Our target is the COX assembly mitochondrial protein of jawed vertebrates: MEPPPGTAEEPELRHVEKDVLIPKIMREKARELCSDKVQAFTKCCQESGFLMIVKCQQENAALKECLTTYYNDPAFYEECKIEYLKEREEFRATGIPAKQRQQKLPTSM

Our starting binder is this nanobody: EVQLVESGGGLVQPGGSLRLSCAASGGTISDSNMGWFRQAPGKEREFVAAILVSYEVTAYADSVKGRFTISADNSKNTAYLQMNSLKPEDTAVYYCAKKDSYGNEDWGQGTLVTVSS

Predicted structure:
Amino acid sequence: MEPPPGTAEEPELRHVEKDVLIPKIMREKARELCSDKVQAFTKCCQESGFLMIVKCQQENAALKECLTTYYNDPAFYEECKIEYLKEREEFRATGIPAKQRQQKLPTSM
Amino acid sequence: EVQLVESGGGLVQPGGSLRLSCAASGGTISDSNMGWFRQAPGKEREFVAAILVSYEVTAYADSVKGRFTISADNSKNTAYLQMNSLKPEDTAVYYCAKKDSYGNEDWGQGTLVTVSS
């Protein structure tokens, strides 16, 4: 009697992984990739004072466009998913949570 | 019509903390930038902090970085400014501002923060 071969599924990501954890990595990475626009917006806010909202429209629009481009990019999602999976595998192997200080993580993540 | 109501100001000792609230009505904050500004007596109004709410990107004036934290709660339609390690030079009227995706700007009436012994 031979066990049936030939069905393998890649594990599905949990809803929290797809809807919370990977998007959190995406936001963090997009801020880094758009860091010149974050800095330009910040500098404009600091320099404009009372007129910030009026004067910083271009910087605001450029930042939002940069971030939205990455948020809507399926290839970027896949890169962040791969990074999440690496972090998950490192945690499973070592017990040490990624990018974390003074926190405890559930072992069943 | 959008209205912004600041609250949480008051008298506090140096080193103390306050949390300011900016409750919005007549429009949602989720598609907006929210900001805090302050004006001390005899000075021009200056930028304190901003948040691009849906993107969770924040910006701070150098004088408050590390001490103040801007945040937003979409379910309460409210922006917050947590002010820690307060100093006498933080004394000012604090104003909340909102800019939506259509470019409309709205301002609150201000809440007074006094840091003094």

The site is mostly helical, running from target R27 to Y71, with G49 and F50 in a loop. The nanobody's framework covers target F50 and M52, its CDR3 lies against target I53, and its CDR2 spreads across the helices. Numbering is sequential along each chain, not by an antibody scheme. Every structure and effect on binding here is a computed estimate, presumably reasonable, but never measured.

At each step we make swaps in the reference, the best binder so far, and compare the result with it.

We begin with E56->F and K99->Q, and the model suggests that they leave affinity about where it was. F56 rests against target R27 in place of a salt bridge. Q99 loses contact with target Q57 but keeps the hydrogen bond to the backbone of target I53. We keep the starting design.

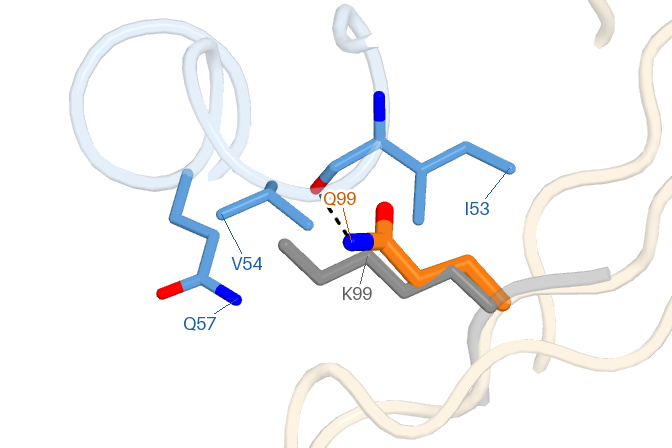
K99->Q beside target I53, V54 and Q57, with the old side chain gray, the new one orange and the target blue. The close-ups each come from a single predicted structure, whose polar contacts are dashed; the text goes by what most predictions agree on, which may be fewer bonds.

Next, V57->H in CDR2 renders the binder less sticky in the prediction. Valine sits against target R31 and V38, where a larger, more polar ring may fit poorly, though the variant cannot be placed reliably.

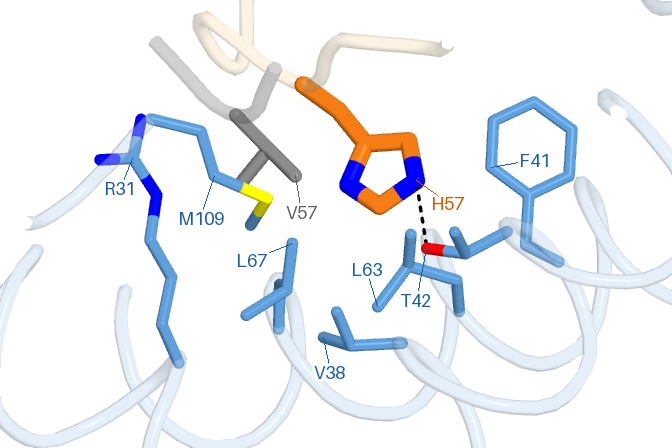
V57->H among target R31, V38, F41 and L63.

Together, N33->I and Y55->L weaken predicted binding. In the reference, CDR1's N33 hydrogen-bonds to target N60 and K64, while CDR2's Y55 lies against target K64, L67 and Y71 and hydrogen-bonds to T68. Neither new side chain can form such bonds, but their placement is uncertain, and either could be responsible.

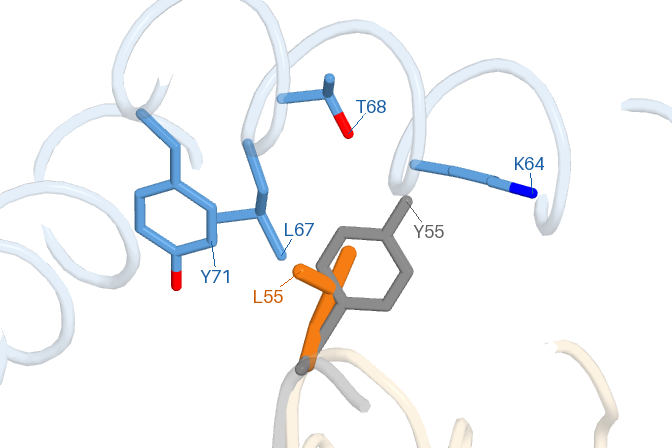
Y55->L with target K64, L67, T68 and Y71.

Now take Y55->G with V57->P. Put simply, the binder is predicted to stick less tightly. Glycine removes the aromatic ring, and proline constrains the backbone where valine meets the target. That may disturb CDR2, though we have no dependable structure to check.

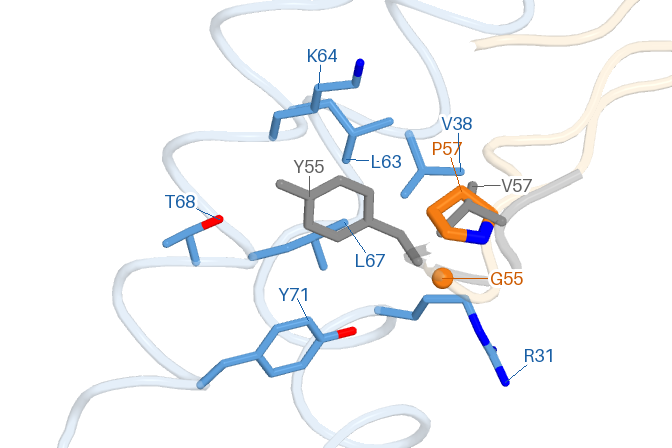
Y55->G and V57->P laid onto the earlier pose, near target R31, V38, L67 and Y71.

S101->D in CDR3 is expected to raise affinity greatly. Serine has no stable partner, whereas aspartate forms a salt bridge with target K64. Pairing that positive charge plausibly explains the gain, even as binder K99 loses touch with target Q57. We carry D101 forward.

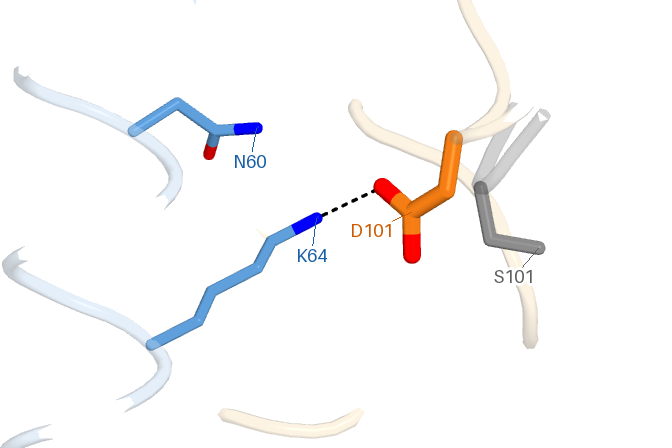
S101->D beside target N60 and K64.

For the variant with N33->S and S54->V, the modelled interface binds far worse. The shorter S33 only grazes target N60, giving up hydrogen bonds to it and to K64. Binder position 54 goes from no steady contact to brushing target R27, apparently poor compensation.

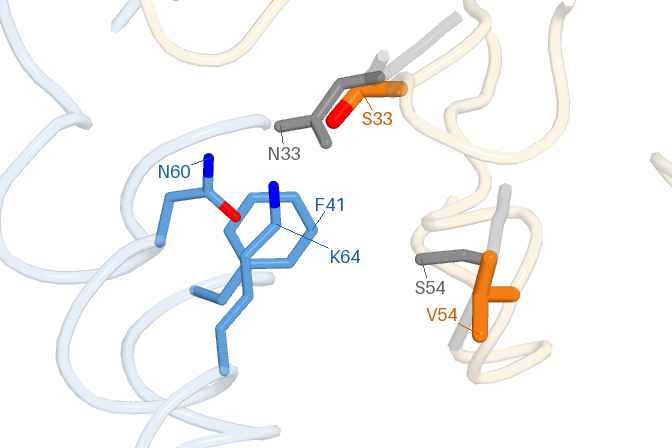
N33->S and S54->V with target F41, N60 and K64.

We try S54->G alone, and the model suggests that it lowers affinity. Neither residue holds a steady contact with the target, so contacts at this position do not explain it. Perhaps glycine makes CDR2 too flexible.

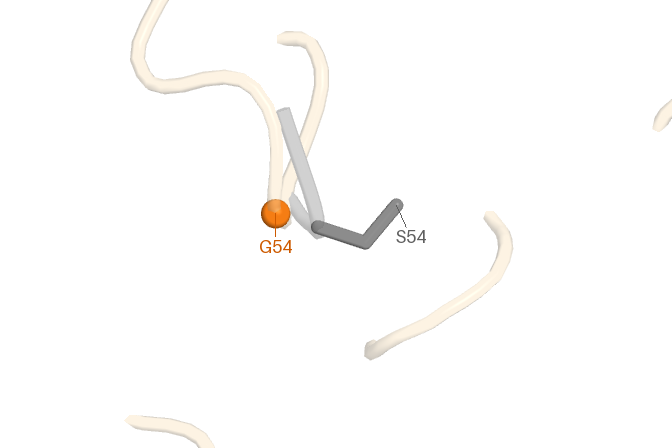
S54->G, with no target residue close enough to draw.

Back in CDR3, K99->Y makes for a stickier binder in the prediction. Lysine's hydrogen bond to the backbone of target I53 goes, but tyrosine lies against both M52 and I53 of the target. A broad ring seems to suit these hydrophobic side chains. Y99 joins D101 in the reference.

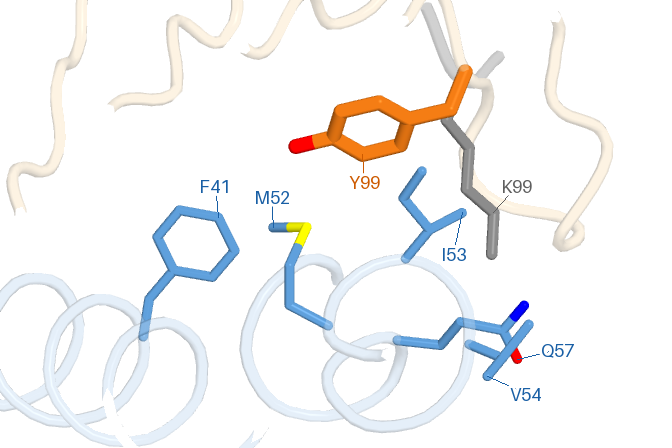
K99->Y near target M52, I53 and Q57.

A97->H with Y99->D weakens computed binding. H97 loses alanine's faint touch on target I53, while D99 keeps target I53 but lets go of M52. A short, charged side chain probably covers this patch poorly, although both swaps may contribute.

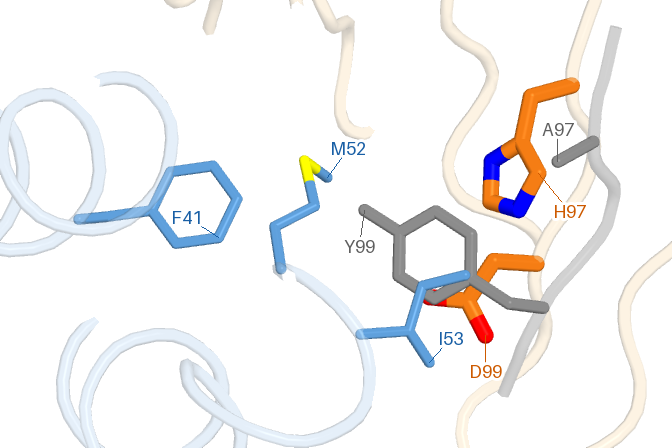
Y99->D and A97->H with target F41, M52 and I53.

With L52->Y and E56->K in CDR2, the binder is predicted to stick much less tightly. Leucine nestles against target F41, L63 and K64, and the bulkier tyrosine retains only K64. Meanwhile, the new lysine puts a positive charge beside target R27, ending a salt bridge. Poor fit and repulsion are both plausible causes.

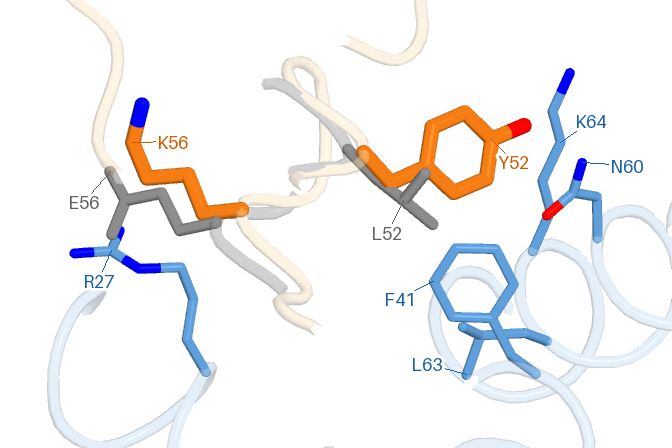
L52->Y and E56->K near target R27, F41, L63 and K64.

Y55->R is expected to lower affinity sharply. The reference's tyrosine leans on target K64 and L67, whereas arginine finds no lasting contact, and the binder docks differently. A positive charge may be unwelcome so near the target's lysine.

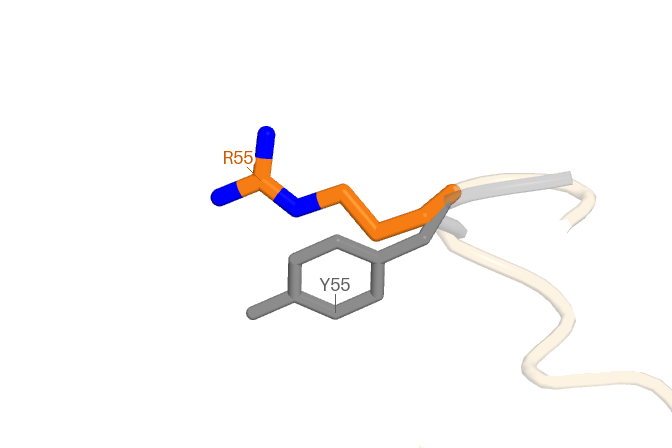
Y55->R, with the old binder laid onto the new pose and no target residue close enough to draw.

For the Y55->W and A59->T variant, the predicted interface binds about the same. Tryptophan leaves target K64, keeps L67, reaches R27, T68 and Y71, and makes a backbone hydrogen bond with R31. Threonine trades target F41 for C45 and adds a hydrogen bond to T42. Losses elsewhere, including binder L52's contact with target F41, may offset these gains. Neither swap is kept.

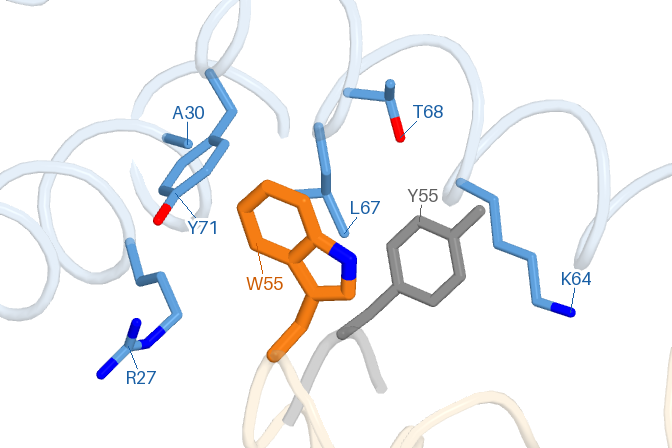
Y55->W among target R27, L67, T68 and Y71.

Then come A50->S and Y99->E, which the model suggests leave affinity far lower. Alanine just brushes target M52, and tyrosine covers it along with target I53. Adding a hydroxyl and a charge near that greasy surface could be costly, but the variant's position is too uncertain to say.

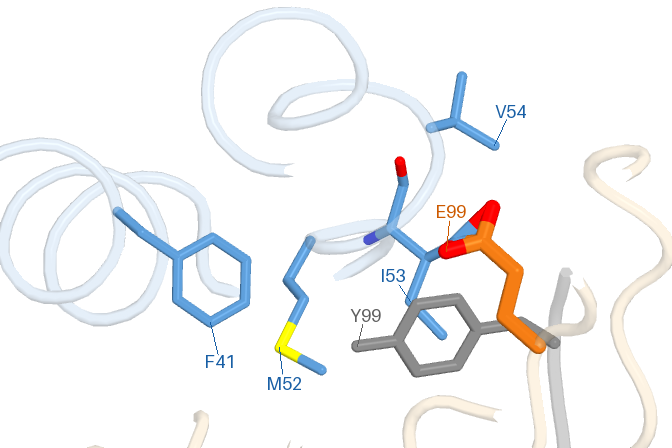
Y99->E with target F41, M52, I53 and V54.

V57->N and G103->S render the modelled binder much less sticky. Asparagine replaces valine's packing against target R31 with a hydrogen bond and also meets target L63. In CDR3, glycine skims target I53, V54 and Q57, and serine skims only Q57. Burying a polar amide may cost more than its bond repays, or the loop may need glycine's freedom.

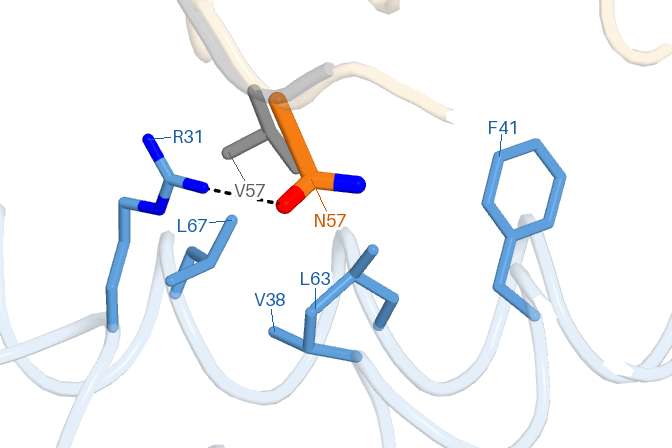
V57->N among target R31, V38 and L63.

E105->L in CDR3 leaves predicted binding essentially unchanged. Both side chains rest on target I53, which binder W107 now touches too. The charge therefore seems dispensable, but leucine brings no clear benefit, and E105 stays.

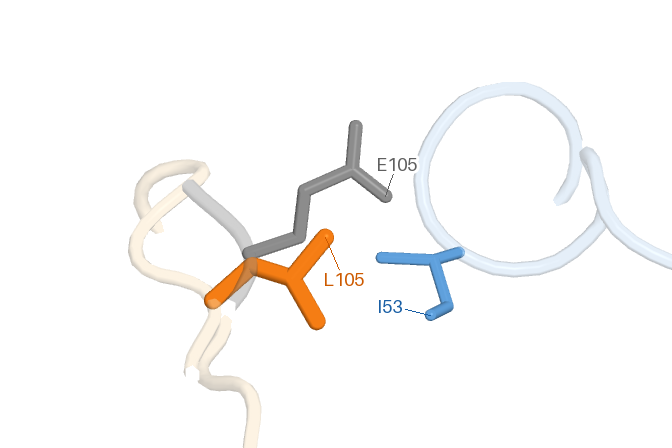
E105->L beside target I53.

Now we pair Y55->F with D100->Y. Put simply, the binder is predicted to stick more tightly. Phenylalanine leaves target K64, settles against R27, L67 and Y71, and makes a backbone hydrogen bond with R31. Y100 lightly touches target N60, where aspartate has no steady partner. The repositioned ring at 55 is a tempting explanation, but tryptophan makes similar contacts in a variant with no gain, so we cannot credit either swap alone. Both enter the reference.

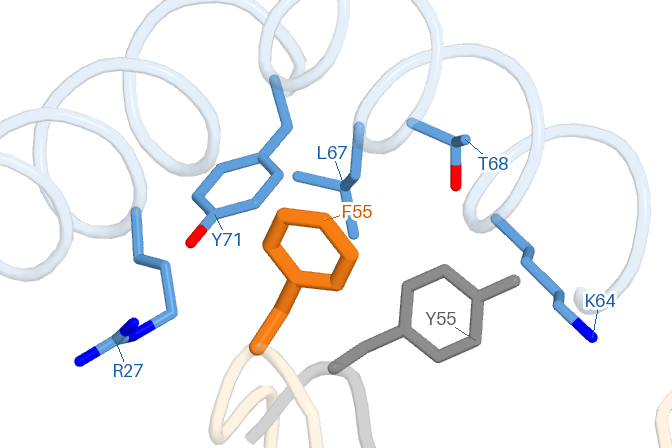
Y55->F among target R27, K64, L67 and Y71.

F55->T with G103->L is expected to lower affinity substantially. Threonine lacks the ring that spans target R27, L67 and Y71, and leucine adds bulk where glycine passes close to target I53 and Q57. Lost packing or crowding could explain this, though no trustworthy arrangement emerges.

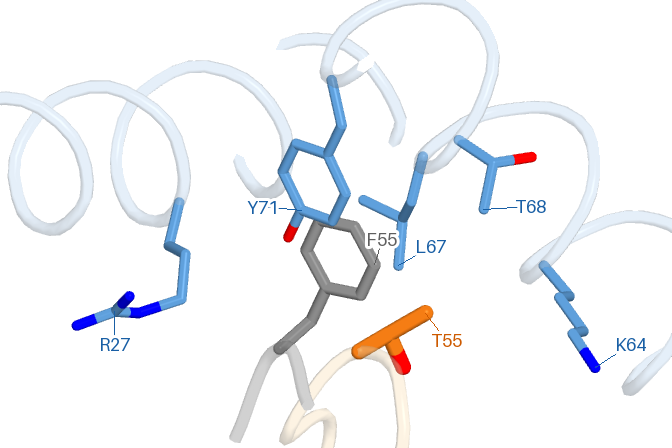
F55->T near target R27, L67 and Y71.

Our best design thus carries Y55->F, K99->Y, D100->Y and S101->D. It has a confidently modelled interface and is predicted to bind far better than the start.

Here is its sequence: EVQLVESGGGLVQPGGSLRLSCAASGGTISDSNMGWFRQAPGKEREFVAAILVSFEVTAYADSVKGRFTISADNSKNTAYLQMNSLKPEDTAVYYCAKYYDYGNEDWGQGTLVTVSS

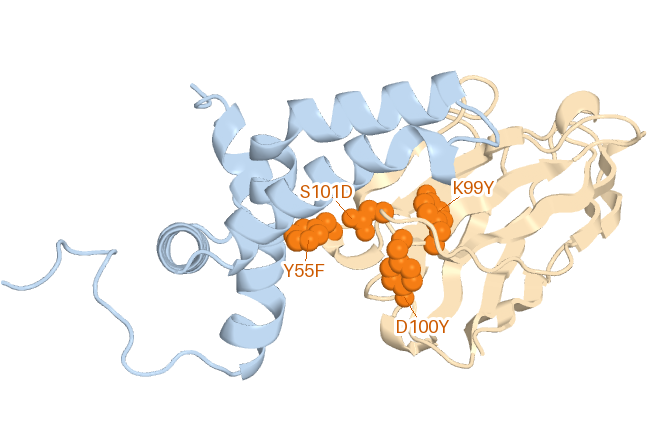
The whole final complex, with the target pale blue, the binder pale orange and the side chains that differ from the start as orange spheres.

So what does this target want? The predictions most clearly favor aspartate at binder position 101, paired with target K64, and tyrosine at 99, over target M52 and I53. They also favor an aromatic ring at 55 against target L67, best seen as F55 accompanied by Y100. Around these, they favor keeping the binder's hydrophobic L52 and V57, its S54, and its N33 as a hydrogen-bond partner for target N60, though the evidence for L52 and N33 comes from paired swaps.

The framework supplies the rest, untested by any swap: binder F37, R45, F47 and W107 cover the patch around target F50, M52 and I53, while binder Y60 and D62 hydrogen-bond to target Q46.

In the binder, the predictions argue against arginine at 55, histidine at 57 and glycine at 54. More tentatively, from paired swaps, they disfavor acids at 99, other nonaromatic residues at 55, a positive charge at 56, and replacing the glycine at 103.